The target was a bacterial antitoxin, one component of a toxin-antitoxin system.

Target sequence: MTQDKLNPVHPGEILAEEFLKPMGLTPEQLASDIGVNITQLDKIIAEKEGMNADMALRLARYFGTSPRFWTGLQADYDLDVTSEYLGNRLEQEVKPRAVAAG

Starting nanobody, numbered sequentially along the chain: EVQLVESGGGLVQAGGSLRLSCAASGFTVSSARMGWYRQAPGKQRVVVASIKRSGGTYYSNSVKGRFTISRDNAKNTVYLQMNSLKPEDTAVYYCAKYVFIIGYDGYRIYDYWGQGTQVTVSS

Predicted complex (target, then binder):
Amino acid sequence: MTQDKLNPVHPGEILAEEFLKPMGLTPEQLASDIGVNITQLDKIIAEKEGMNADMALRLARYFGTSPRFWTGLQADYDLDVTSEYLGNRLEQEVKPRAVAAG
Amino acid sequence: EVQLVESGGGLVQAGGSLRLSCAASGFTVSSARMGWYRQAPGKQRVVVASIKRSGGTYYSNSVKGRFTISRDNAKNTVYLQMNSLKPEDTAVYYCAKYVFIIGYDGYRIYDYWGQGTQVTVSS
């Protein structure tokens, strides 16, 4: 059973490394093609800002992914970062609800 | 063919230092997220450090401030500098290359590992 886990993966890293670089697209060309502000796009790529639904829909249509590909990446990132922040506190502070016997 | 060869392990006294090397072939280390795992006897293999293609780094809480991952693109090599070693750092250390496989609804991660190098920290 493998429990290996990478550090949190930001949607901006995936966009830059798995889409833009392999396709030879610049952030400027992408921003123009999907009709967004280059400053906002740069912040996402720099991992300073998260992926919102508007951006996810535009990227999904442009690259041929589902919109959930992008929103899922953001959700996973948020869970990973928050899980690391919480550490053992989640297990210490919250107990699973006991299943009610029939 | 992707190959990862770890070296630099050995026996060291607690408080000491070691530098591990991972010589890569078949790809360029800057083109992949690279990392170091370790596996102590009878324990699960766990990540200790990784370095993104952009150069950003991650460290597990157990090694933060003591270990440093780096890479030398000219030598196609990834390093793990281990300082202030403790007996609990005793493990086989593996270099890893990560590959993301992009699908329609998500992605998967596959990893390649080398053969490992033993680090033993005596008290």

All the structures and effects on binding described here were predicted by computation, and none was measured.

The first round made the replacement F100->I in the nanobody's CDR3, and it was predicted to diminish binding. The phenylalanine had rested against V9, I14 and E18 of the target, whereas the variant could not be placed on the target with confidence. Isoleucine is also hydrophobic, so this patch probably needed the reach or flat face of a ring. The starting design remained the parent sequence.

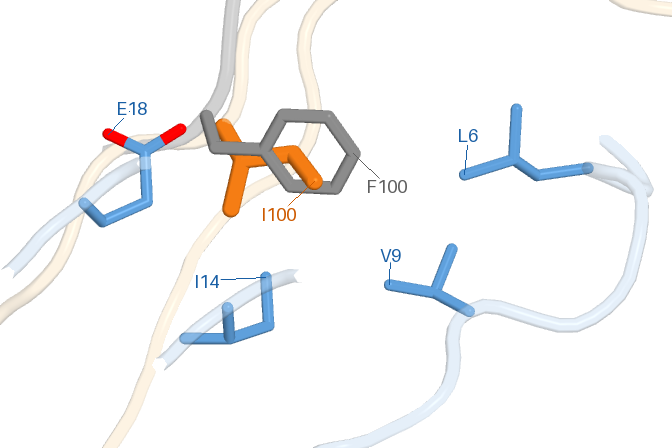
F100->I is shown with the old side chain in gray, the new one in orange, and target residues L6, V9, I14 and E18 in blue. Here and below, any dashes link polar atoms that lie close in one sampled model; the text follows the consensus of the predictions, so the two can differ.

Next, G103->A in CDR3 left predicted binding about the same. Glycine and alanine both only grazed the target's F69, so the added methyl group seemed to find little to do. Elsewhere, the binder's Y58 gained a contact with target P8, while its I102 lost one with target F19. The replacement was not kept.

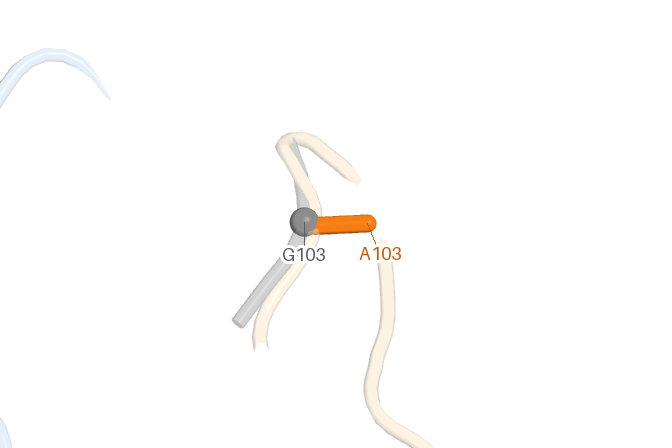
G103->A is shown with no target residue near enough to be drawn.

Round three combined K52->Y and Y58->M in CDR2, a pair predicted to diminish binding. K52 had lain against target E13 and formed a salt bridge with target E47, while Y58 had touched target N7 and hydrogen-bonded to target E84. The variant had no reliable bound model. Losing either the positive charge or the hydroxyl at 58 could have been responsible, and both replacements were dropped.

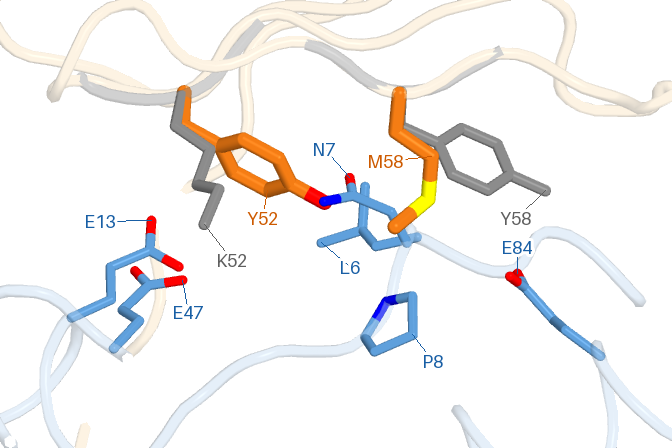
K52->Y and Y58->M are laid onto the parent's pose, near target residues N7, P8, E13, E47 and E84.

With R53->A in CDR2 and Y104->H in CDR3, predicted binding was essentially unchanged. Alanine still touched target E17 but gave up arginine's salt bridges to target E13 and E18, and the binder's R45 lost its bridge to target D4. Histidine preserved tyrosine's contacts with target T65 and S66, including the backbone hydrogen bonds to S66. The lost salt bridges therefore seemed dispensable in this combination. The parent sequence stayed as it was.

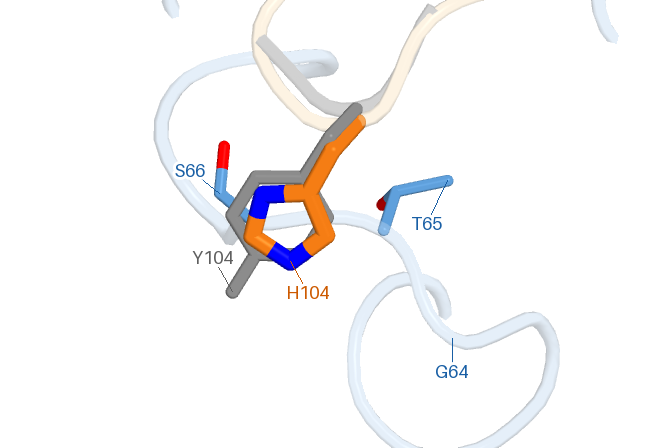
Y104->H is shown beside target residues G64, T65 and S66.

In round five, F100->S was predicted to diminish binding. As with isoleucine, no trustworthy arrangement of the complex emerged. A small polar serine could hardly cover the target's V9 and I14, which supported the idea that this site preferred a large ring. Phenylalanine was retained.

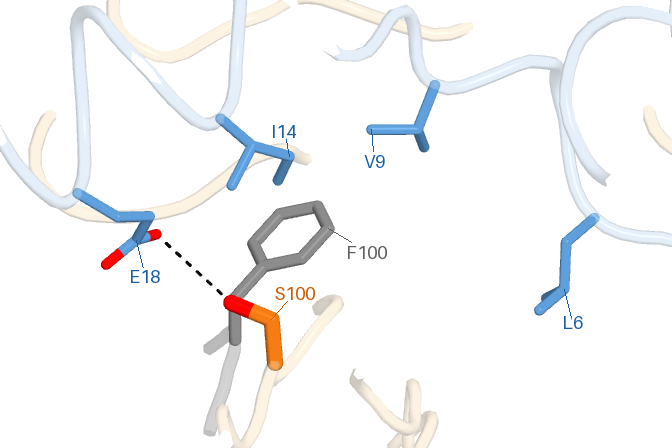
F100->S is shown among target residues L6, V9, I14 and E18.

Pairing R33->K in CDR1 with Y104->P made no appreciable difference to predicted binding. Lysine kept the salt bridge to target E13 but lost the hydrogen bond to target N7. Proline, which has no backbone NH to donate, made no lasting contact, and the neighbouring D105 also let go of target S66. The binder's F100 and I102 shed some packing, while its R53 reached the backbone of target E17 and its I109 met target V9. These gains may have offset the losses, but neither replacement was carried forward.

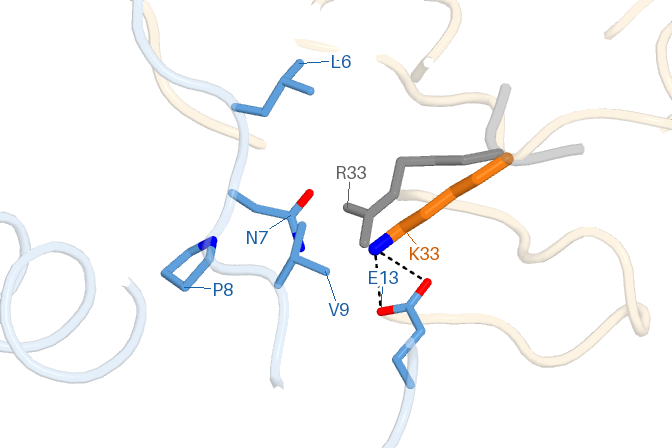
R33->K is shown with target residues L6, N7, P8, V9 and E13.

Round seven tried Y98->R in CDR3, which was predicted to boost binding. Arginine lay against target L6 as tyrosine had, something the hydrocarbon part of its long side chain allows. The new contacts appeared elsewhere: the binder's framework residue V47 formed a backbone-to-backbone hydrogen bond with target K5, and its R53 bonded to the backbone of target E17. Arginine may thus have helped the target's N-terminal loop settle against the framework. This variant became the parent sequence.

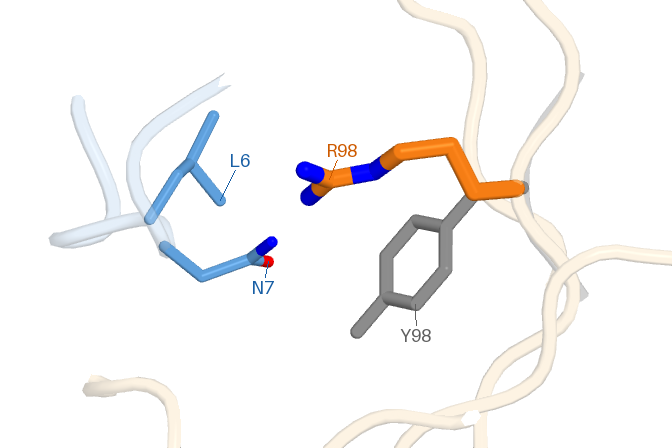
Y98->R is shown next to target residues L6 and N7.

On that background, I102->P in CDR3 was predicted to diminish binding. Isoleucine had spanned E18, F19 and F69 on the target's helices, and proline reached only F69. The rest of the loop shifted too, with F100 trading target V9 for F69 and L73, and Y107 gaining a hydrogen bond to target D76. The short, rigid proline probably filled the site less well and distorted the loop, and isoleucine stayed.

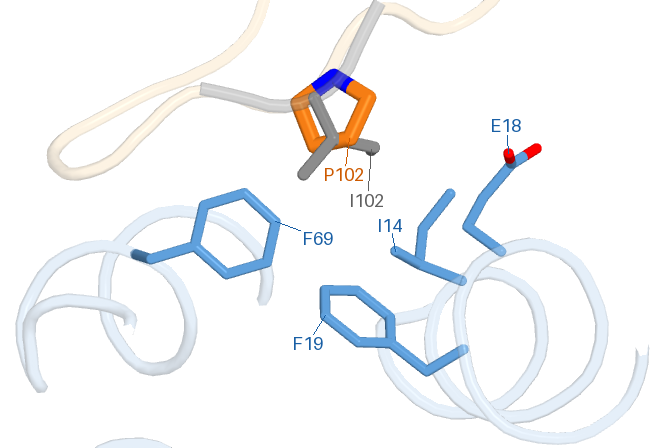
I102->P is shown with target residues I14, E18, F19 and F69.

Then came G103->S with Y104->K, together predicted to diminish binding sharply. In the parent sequence, glycine had brushed target F69 and tyrosine had lain along target T65 and S66, but the variant found no convincing position. Both sites had tolerated other replacements, so the cause may have been these particular side chains or their combination. The pair was discarded.

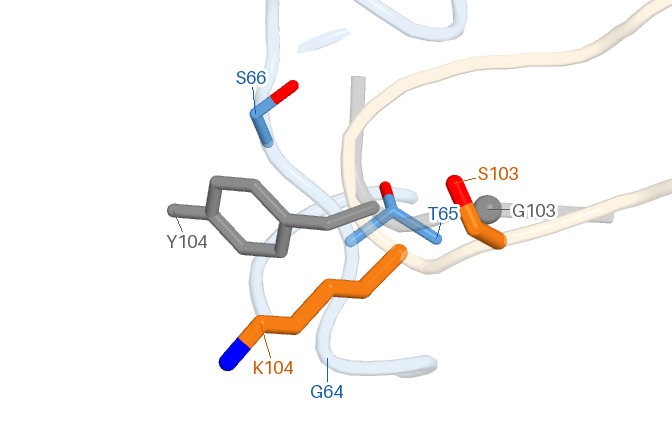
G103->S and Y104->K are shown near target residues G64, T65 and S66.

In round ten, R53->Q in CDR2 was predicted to boost binding. Arginine had by then formed salt bridges with target E17 and E18 and a hydrogen bond to the E17 backbone. Glutamine simply rested on E17, and the bond between binder V47 and target K5 also disappeared, so the contacts did not explain the gain. Exposed salt bridges often barely repay the cost of shedding water, which would also fit the earlier tolerance of alanine here. Q53 entered the parent sequence.

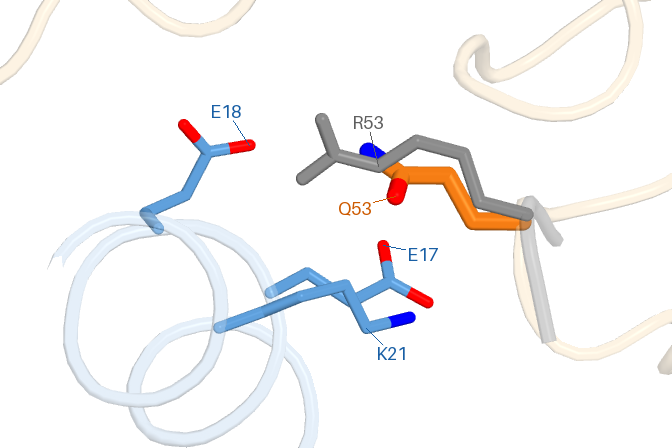
R53->Q is shown with target residues E17, E18 and K21.

Two CDR3 replacements followed, G106->S and D111->Q, and the prediction was a boost in binding. Serine only skimmed target F69, as glycine had. Glutamine lightly touched target L6, where aspartate had made no consistent contact. In the framework, Q44 now met target T2 and hydrogen-bonded to the backbone of target Q3, and R45 paired its backbone with that of target K5. D111 had sat near the target's D4 in the starting design, so removing a repelling charge may have drawn that loop closer, although the two replacements were not tested separately. Both were kept.

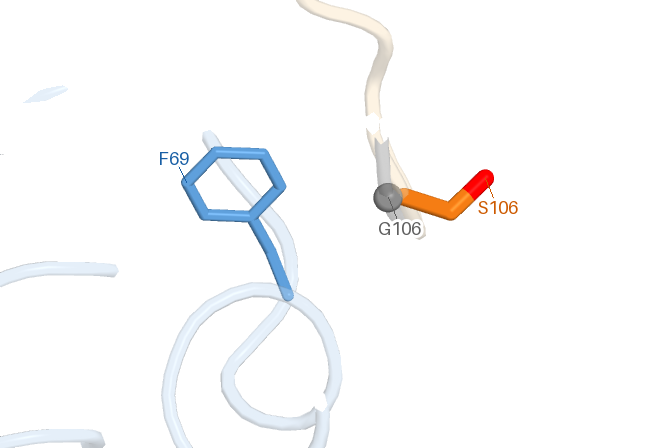
G106->S is shown beside target residue F69.

Round twelve introduced I101->S in CDR3 and was predicted to diminish binding. Neither side chain engaged the target steadily, yet the binder lost the salt bridge from R33 to target E17, the contact of Q44 with target T2, and the hydrogen bond from S50 to target N7. Isoleucine may have supported the binder's own loop shape, and it was left in place.

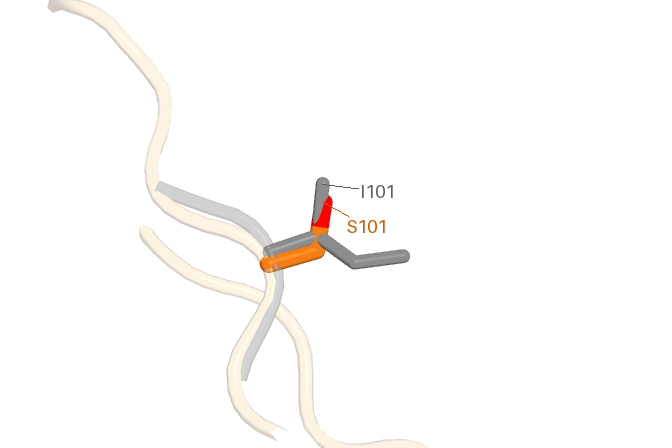
I101->S is shown without target residues, none being close enough to draw.

Restoring two original residues through R98->Y and S106->G was predicted to diminish binding greatly. Arginine in this parent sequence both touched target L6 and hydrogen-bonded to target N7. Tyrosine engaged N7 but left L6, while position 106 remained at the edge of target F69. The binder's Y37, Q44 and R33 lost contacts with target L6, T2 and E17 respectively, although its S60 gained one with target D4. Given round seven, losing arginine probably contributed, but a role for serine could not be excluded. R98 and S106 both stayed.

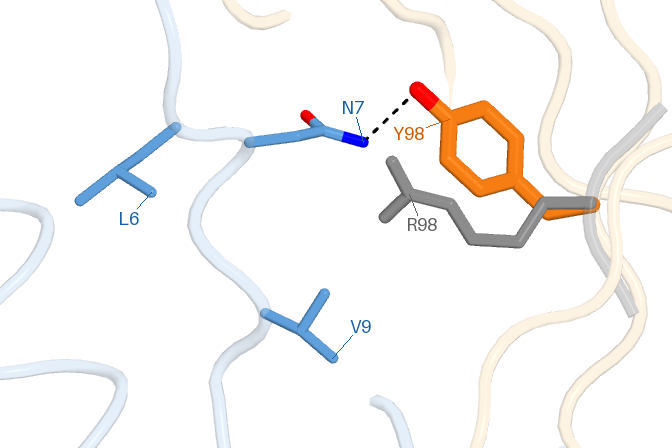
R98->Y is shown with target residues L6, N7 and V9.

Round fourteen joined F100->W with Y110->E in CDR3, and the pair was predicted to boost binding. Tryptophan covered target V9, I14 and E18, as phenylalanine had, and extended to E13. Position 110 had no stable target contact before or after. The binder's R33 gained packing against target N7 and its Q53 a hydrogen bond to target E17, while its R33, S50 and R98 lost links to target E17, N7 and L6 respectively. A benefit from the larger ring would fit the isoleucine and serine results, although E110 might have contributed indirectly. Both replacements passed into the parent sequence.

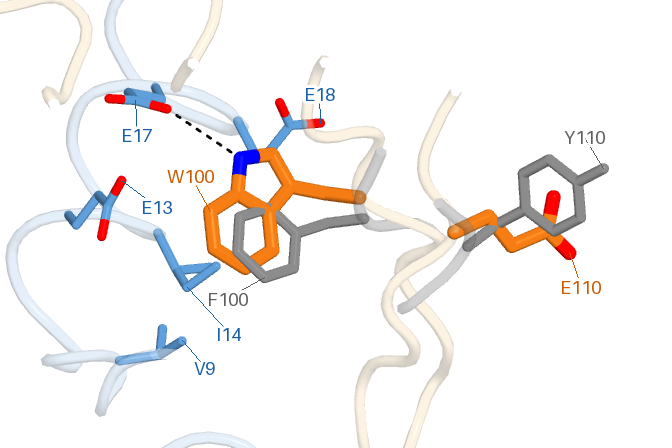
F100->W and Y110->E are shown with target residues V9, E13, I14, E17 and E18.

When I102->K was combined with Y104->S, binding was predicted to diminish steeply. Lysine held none of isoleucine's contacts with target E18, F19 and F69. Serine kept the backbone pairing with target S66 but lost tyrosine's packing against T65 and S66. The binder's W100 also slipped off target E13, and hydrogen bonds rearranged elsewhere. A charged side chain seemed poorly suited to the target's two phenylalanines, though the loss of tyrosine may have added to the damage. Neither replacement was adopted.

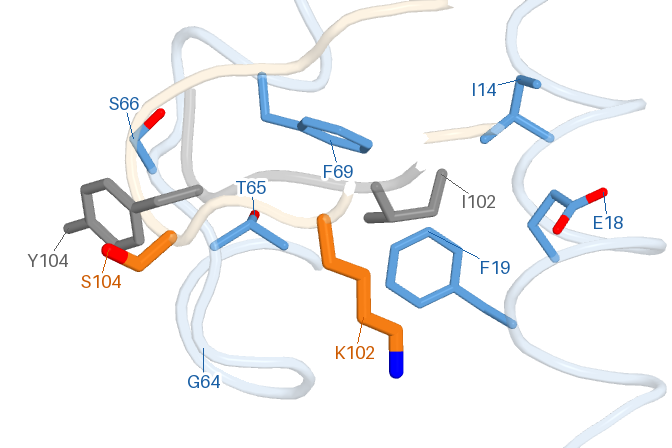
I102->K and Y104->S are shown near target residues E18, F19, T65, S66 and F69.

In round sixteen, R108->S in CDR3 left predicted binding much as it was. Neither arginine nor serine held a persistent contact with the target, consistent with a position outside the interface. The parent sequence was unchanged.

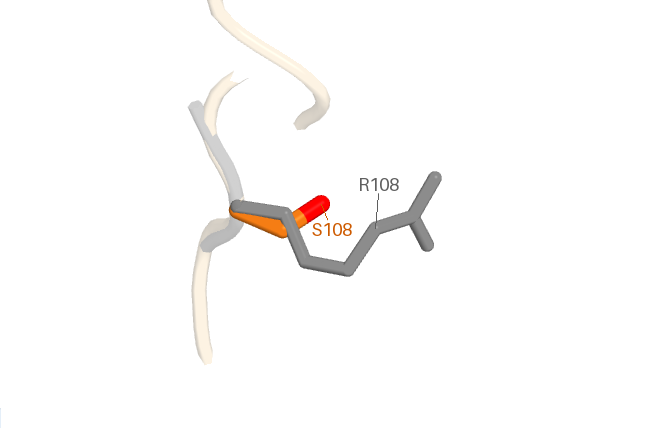
R108->S is shown with no target residue within drawing distance.

The best design overall was therefore the one from round fourteen. It carried R53->Q, Y98->R, F100->W, G106->S, Y110->E and D111->Q, which together were predicted to boost binding greatly over the starting nanobody.

Final sequence: EVQLVESGGGLVQAGGSLRLSCAASGFTVSSARMGWYRQAPGKQRVVVASIKQSGGTYYSNSVKGRFTISRDNAKNTVYLQMNSLKPEDTAVYYCAKRVWIIGYDSYRIEQYWGQGTQVTVSS

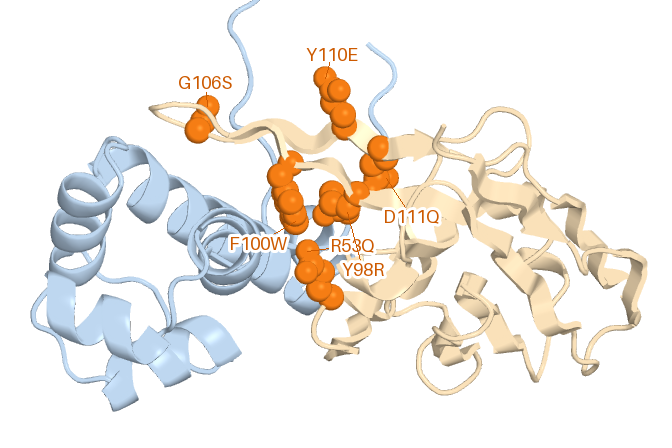
The whole final complex is shown with the target in pale blue, the binder in pale orange, and the side chains that differ from the start as orange spheres.

Against this target, the predictions favored a CDR3 that covered the hydrophobic surface in and beside the helices. That meant a large aromatic side chain at binder position 100, over target V9, I14 and E18, and a hydrophobic one such as isoleucine at 102, against target F19 and F69. Tyrosine or histidine at binder position 104 could lie along target T65 and S66, although one variant did without that contact at no evident cost.

The predictions also favored designs that held the target's N-terminal loop along the nanobody's framework residues 44 to 47, with arginine at 98 and the pairing of serine at 106 with neutral glutamine at 111. Around the edge, the best design retained positive charges at 33 and 52 for target E13 and E47, and tyrosine at 58 for target E84. At binder position 53, glutamine was preferred to arginine despite the acidic surface opposite.

The choices they disfavored were smaller, non-aromatic residues at binder position 100, proline at 102, and serine at 101, even though that position made no steady contact with the target. They likewise argued against K52->Y with Y58->M, and most strongly against G103->S with Y104->K, I102->K with Y104->S, and the joint reversal of positions 98 and 106.